The target is an RNA polymerase sigma-70 region 2 domain-containing protein from Priestia.

Target sequence: MNNDLLLIQEIKIRKKEALHQLYNRYELLLYRLVYSAVKDPHACESILTELFKEIWHSPDLLVKERTLSLSLCKQCVKNIKKHIQNSERISS

Starting nanobody, numbered sequentially along the chain: QVQLVESGGGLVQPGRSLRLSCAASGYISSFLRAAWYRQAPGKQRELVASILVLDSTQYADSVKGRFTISRDNGKNTVYLQMNSLKPEDTAVYYCNVGSGNYWGQGTQVTVSS

Predicted structure:
Amino acid sequence: MNNDLLLIQEIKIRKKEALHQLYNRYELLLYRLVYSAVKDPHACESILTELFKEIWHSPDLLVKERTLSLSLCKQCVKNIKKHIQNSERISS
Amino acid sequence: QVQLVESGGGLVQPGRSLRLSCAASGYISSFLRAAWYRQAPGKQRELVASILVLDSTQYADSVKGRFTISRDNGKNTVYLQMNSLKPEDTAVYYCNVGSGNYWGQGTQVTVSS
Repeated sequence: MNNDLLLIQEIKIRKKEALHQLYNRYELLLYRLVYSAVKDPHACESILTELFKEIWHSPDLLVKERTLSLSLCKQCVKNIKKHIQNSERISS
Repeated sequence: QVQLVESGGGLVQPGRSLRLSCAASGYISSFLRAAWYRQAPGKQRELVASILVLDSTQYADSVKGRFTISRDNGKNTVYLQMNSLKPEDTAVYYCNVGSGNYWGQGTQVTVSS
């Protein structure tokens, strides 16, 4: 059973264990998403690190979409695009 | 690639302390997650402690209050402070970094009277 509402509420009240639980629940989904786009494990770690820092700073990101998984994926895609844009600028 | 080297294991008496270190080689500015696992003879490998970005930590129930995971990103090093050691803590301890992609070779911890 996916108890995402409780997880979001715990993050909003600044419970760090909940951030860890969020990672445990969604890390495979998010890693596969990032890796499919960038193919570099070091870039994947950087993109995901930034994502979790953003979530902690702005937990309202978790409720922007109909589901927690969609909210995470949408923000993750934003961060992937930013990374790719920076890489294209450097390598052009 | 990242190479991980664990150190700090050894033979100690019950009630004593050890500090394990896991040094990463290569260019790593940060880790999303680092963790320590252990495996005793004849048992499955189990998570002991993990540390996530922003220093969120998790511990196995059997080590809560006795072990502390920490890291120093400036030295690319992850630590496990193990206090009040028990014979049940005897195992090979492995460092794991990133999203499960990088493992150390292990360091033996033996707690025996």

All structures and effects described here come from a prediction model rather than from measurement, and real binding may differ.

The first variant carries L52F in the nanobody's CDR2, where the leucine rests against target L19, H20 and Y23. The modelled interface deteriorates. The phenylalanine keeps these partners and also reaches the target's own F52, but binder S56 loses its hydrogen bonds to H20 and binder V53 leaves T49. The ring probably makes room for itself at its neighbors' expense.

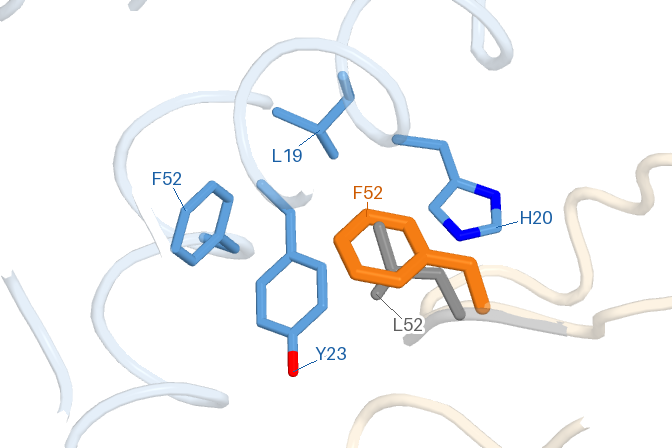
L52F is shown with target L19, H20, Y23 and F52, with the old side chain in gray, the new one in orange and target residues in blue. Here and below, any dashes link polar atoms that lie close in one sampled model; the discussion ignores those that don't recur across predictions.

S56K replaces a CDR2 serine that lies against target K16 and hydrogen bonds to its backbone and to H20. Computed binding goes down sharply, and the model finds no reliable pose. Lysine is probably too long for a site that a small hydroxyl fits, and it brings a positive charge close to K16.

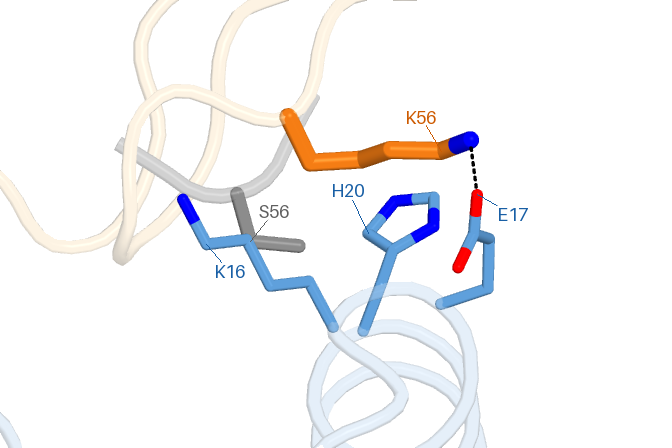
Binder position 56 in S56K is drawn beside target K16, E17 and H20.

In CDR3, S99P changes a serine that touches target Y31 and makes a backbone hydrogen bond to E45. The modelled interface improves, and this variant becomes the current lead. Proline keeps the Y31 contact and gives up the hydrogen bond, while binder L32 gains a contact with E45. The ring may stiffen the loop and offer a better nonpolar surface to the tyrosine.

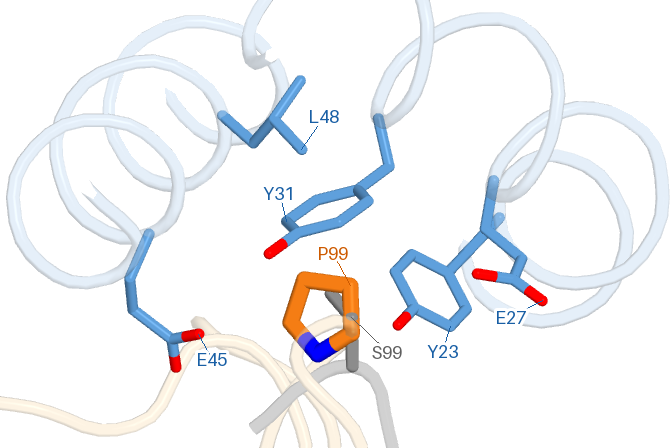
S99P is shown among target Y23, E27, Y31, E45 and L48.

R33Y is made on this background, at a CDR1 arginine that leans on target Y23. Computed binding goes up, so the current lead is now S99P+R33Y. The tyrosine retains Y23 and adds both packing and a hydrogen bond with target N24, which plausibly accounts for the gain. Contacts also shift elsewhere: binder S30 and P99 engage E45 as L32 releases it, V53 reaches target F52, and L54 loses a backbone hydrogen bond to K16.

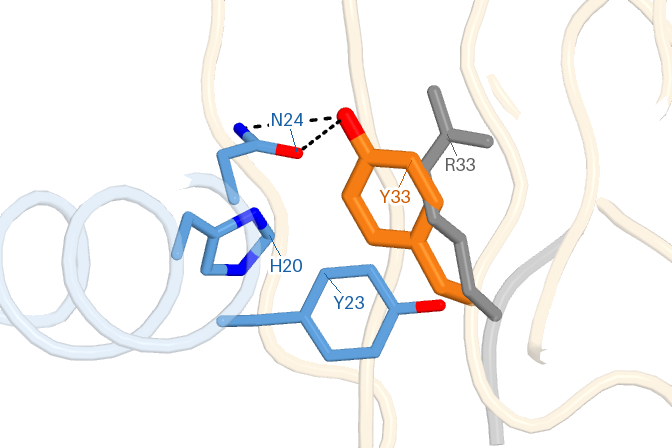
R33Y is viewed with target H20, Y23 and N24.

S50D alters a CDR2 serine that hydrogen bonds to target H20. The result is a large drop in computed binding. The aspartate only grazes H20, and binder Y33 loses its hold on N24. A larger, charged group appears to fit poorly here and to disturb the neighboring tyrosine.

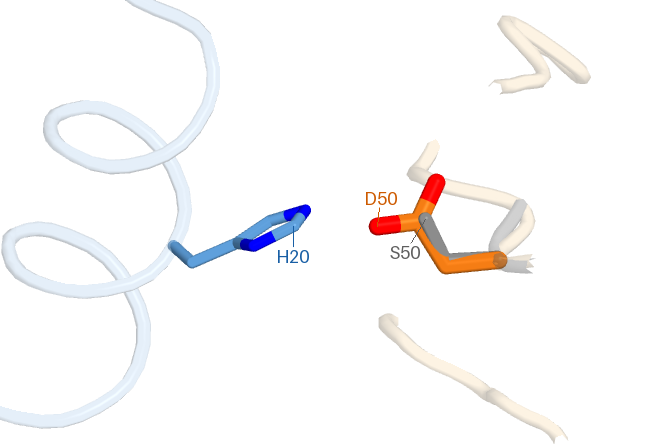
S50D is shown near target H20, with the earlier binder overlaid on the variant's pose.

L52F is next made in the S99P+R33Y background, where the leucine still contacts target L19, H20 and Y23. The modelled interface deteriorates severely. Phenylalanine touches the same residues, but binder S50 loses its hydrogen bond to H20, and binder Y33 exchanges N24 for H20. Aromatic rings at both 33 and 52 may crowd each other, which would explain the heavier penalty in this background.

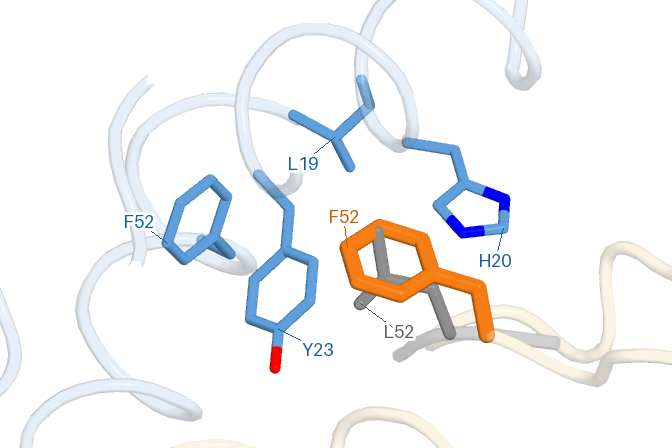
L52F in the S99P+R33Y background is drawn with target L19, H20, Y23 and F52.

L52V puts a smaller side chain in place of the same leucine, against target L19, H20 and Y23. Computed binding goes down steeply, with no dependable placement of the nanobody. Valine is shorter and branches next to the backbone, so it probably cannot fill the space that leucine occupies.

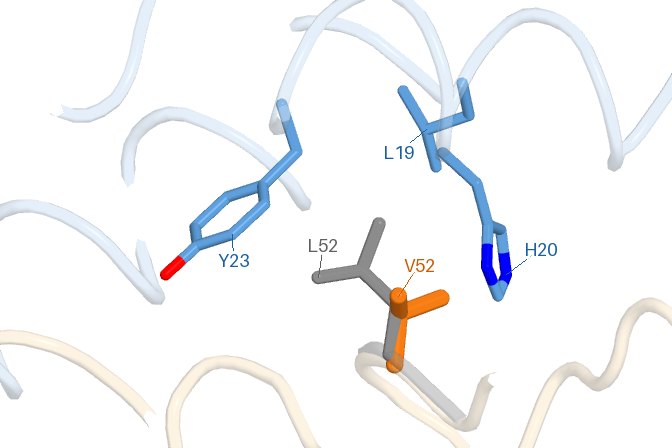
L52V is overlaid on the earlier design's pose beside target L19, H20 and Y23.

Q58E acts on a CDR2 glutamine that, in the current lead, lies against target E17 and H20. The modelled interface deteriorates greatly, and no trustworthy pose emerges. Glutamate is nearly the same shape as glutamine, so the likely cause is its negative charge next to E17.

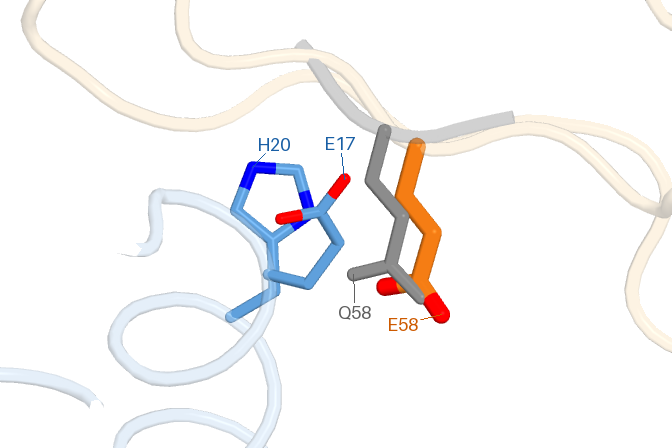
Q58E is shown alongside target E17 and H20.

Y33V removes the CDR1 tyrosine that contacts target Y23 and N24 and hydrogen bonds to the latter. Computed binding goes down by a wide margin. Valine touches only Y23, while binder V53 loses target F52 and binder Q58 loses E17. New hydrogen bonds from binder L54 and S56 to K16 do not compensate, which suggests that reaching N24 is an important part of the tyrosine's role.

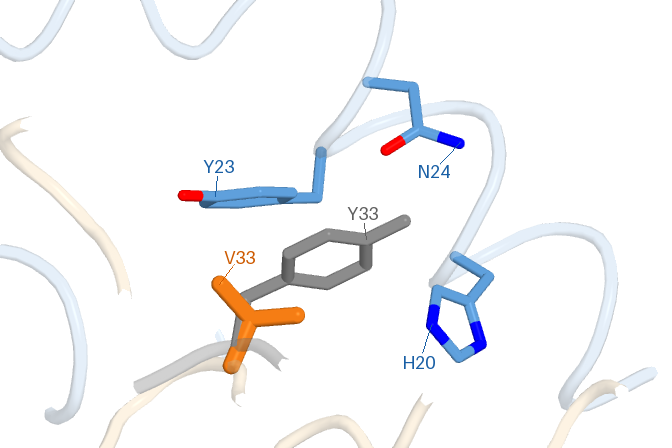
Y33V is drawn with target H20, Y23 and N24.

Also in CDR1, Y27L replaces a tyrosine that rests on target P41 and hydrogen bonds to its backbone. The modelled interface deteriorates markedly. Leucine contacts H42 instead and the pose shifts, separating binder Y33 from N24 and binder V53 from T49. The tyrosine may help set the nanobody's orientation, using a reach and a hydroxyl that leucine lacks.

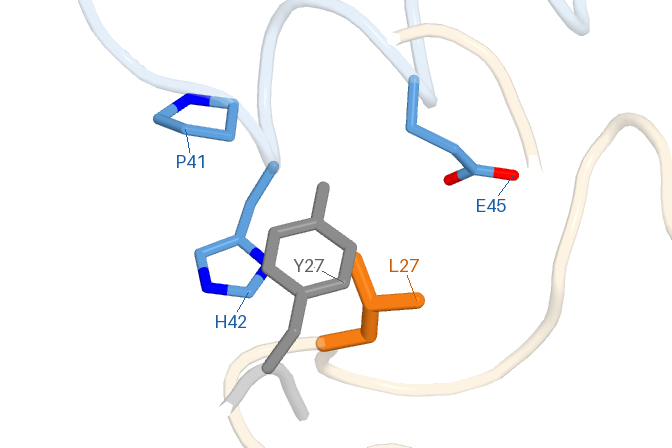
Y27L is shown near target P41, H42 and E45.

L52Y introduces a tyrosine where the CDR2 leucine meets target L19, H20 and Y23. Computed binding goes down heavily, and the model cannot settle on a pose. As with phenylalanine, the ring is probably too bulky, and its hydroxyl adds a polar group that may be hard to accommodate.

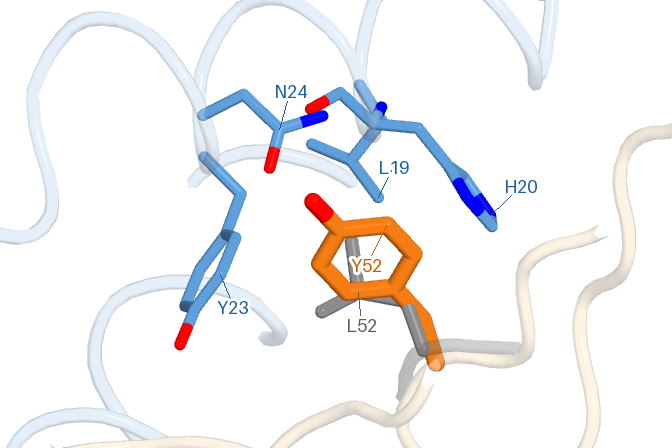
L52Y is superimposed on the earlier design's pose with target L19, H20, Y23 and N24.

L52I exchanges that leucine for its isomer, at the same patch of target L19, H20 and Y23. The modelled interface deteriorates, though less than with the other substitutions at this position in the current lead. Isoleucine keeps these contacts and binder L32 gains E45 and target F52, but binder Y33 no longer packs against N24. Since the volume is unchanged, the site seems sensitive to where the side chain branches.

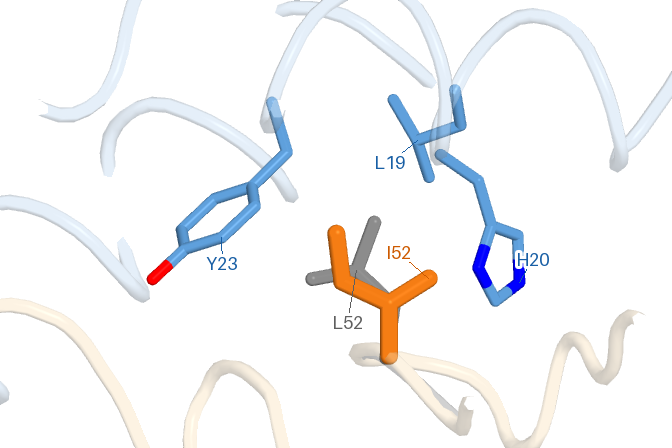
L52I is viewed against target L19, H20 and Y23.

S50T adds a methyl group to the serine that hydrogen bonds to target H20. Computed binding goes down sharply, leaving no credible pose. Threonine still has a hydroxyl, so the result points to a shortage of space around this position.

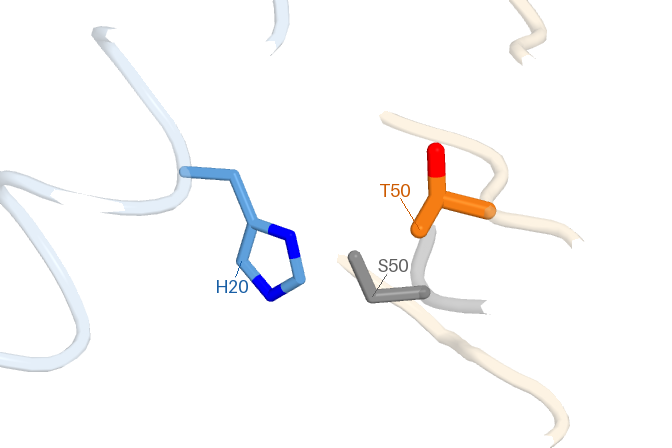
S50T is shown beside target H20.

Y33E places an acid where the tyrosine spans target Y23 and N24. The modelled interface deteriorates badly, and the nanobody cannot be positioned with confidence. Glutamate lacks the broad ring that lies against these residues, and burying its charge is probably costly.

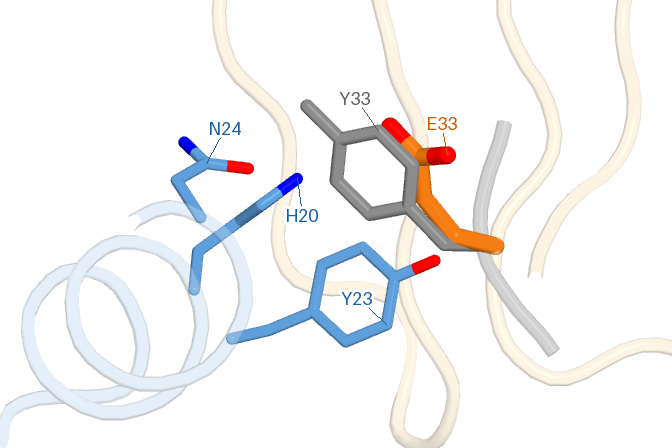
Y33E is drawn among target H20, Y23 and N24.

S50N offers target H20 an amide in place of the serine hydroxyl that hydrogen bonds to it. There is a large fall in computed binding. Asparagine does make a hydrogen bond to H20, but binder Y33 loses its contacts with N24, as it does with aspartate. Keeping the bond is evidently not enough, probably because the larger side chain displaces the tyrosine.

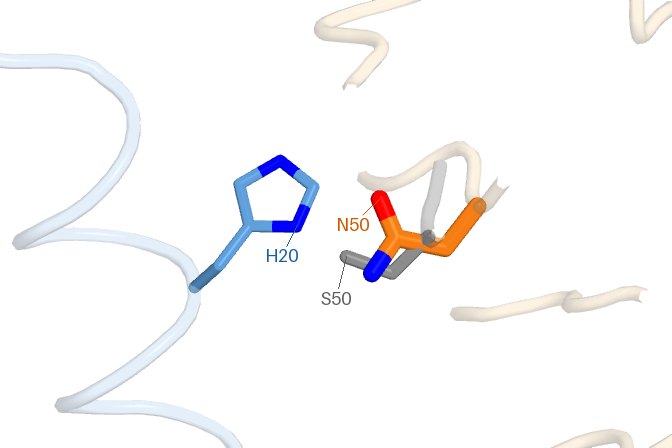
S50N is viewed next to target H20.

Q58I makes a nonpolar residue of the glutamine that touches target E17 and H20. Computed binding goes up, and S99P+R33Y+Q58I becomes the current lead. Isoleucine keeps both contacts and extends to K16. It probably packs against the histidine ring and the hydrocarbon portions of K16 and E17, without the repulsion that glutamate would meet.

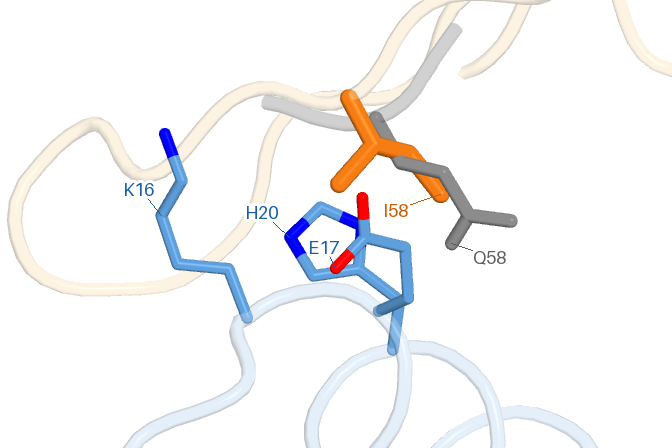
Q58I is shown with target K16, E17 and H20.

S50I, made in this triple variant, replaces the serine bonded to target H20 with a branched hydrocarbon. The modelled interface deteriorates drastically, and no reliable pose is found. Isoleucine cannot form the hydrogen bond and, like the other replacements here, is larger than serine, so crowding is again a likely cause.

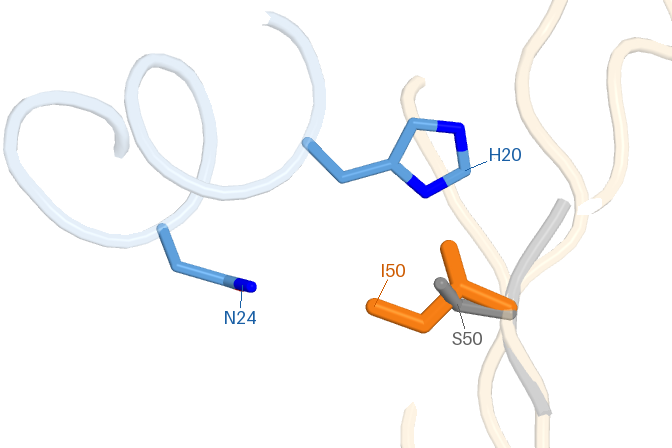
S50I is laid over the earlier design's pose near target H20 and N24.

P99R changes the CDR3 proline, which in the current lead sits against target Y31, E45 and L48. Computed binding goes down substantially. Arginine keeps Y31, forms a salt bridge with E27 and restores the backbone hydrogen bond to E45, but it leaves L48. Binder L32 and L54 gain contacts, while binder S29, V53 and T57 lose theirs with target E45, F52 and K16, respectively. The new polar interactions apparently do not repay the loss of proline's compact packing and rigidity.

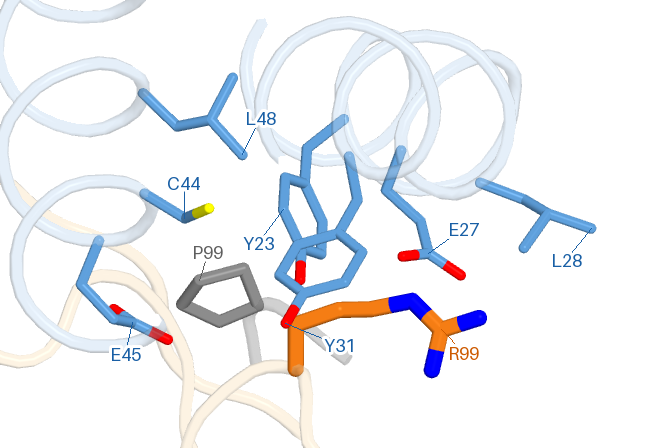
P99R is shown with target Y23, E27, L28, Y31, C44, E45 and L48.

The best design overall is S99P+R33Y+Q58I. Its modelled interface is confidently predicted and much improved over the start.

Final sequence: QVQLVESGGGLVQPGRSLRLSCAASGYISSFLYAAWYRQAPGKQRELVASILVLDSTIYADSVKGRFTISRDNGKNTVYLQMNSLKPEDTAVYYCNVGPGNYWGQGTQVTVSS

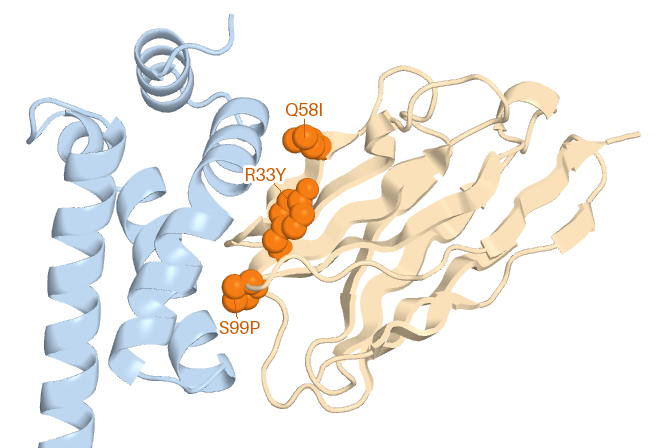
The final complex is shown with the target in pale blue, the binder in pale orange and the side chains that differ from the start as orange spheres.

The predictions favor a binder that fits closely around target H20, Y23 and N24 on this helical surface. Binder position 33 does best with tyrosine, which lies against Y23 and hydrogen bonds to N24, and many of the poorer variants disturb its N24 contact even when the substitution is elsewhere. Position 52 needs leucine against L19, H20 and Y23, since smaller, aromatic and differently branched side chains all lower computed binding. Positions 50 and 56 favor serines that hydrogen bond to H20, and position 50 does not tolerate even an added methyl group.

Around this center, the predictions favor isoleucine at binder position 58 over target K16, E17 and H20, and proline at 99 against Y31, E45 and L48. Tyrosine is preferred to leucine at 27, although its contact with target P41 is not evident in the final model. Binder L32, V53 and L54 add nonpolar packing along target L48, T49, F52 and K53, but these positions are untested. The changes to avoid are added bulk at 50, 52 and 56, and the charges tried here: acids at 33, 50 and 58, lysine at 56, and arginine at 99, even though it forms a salt bridge.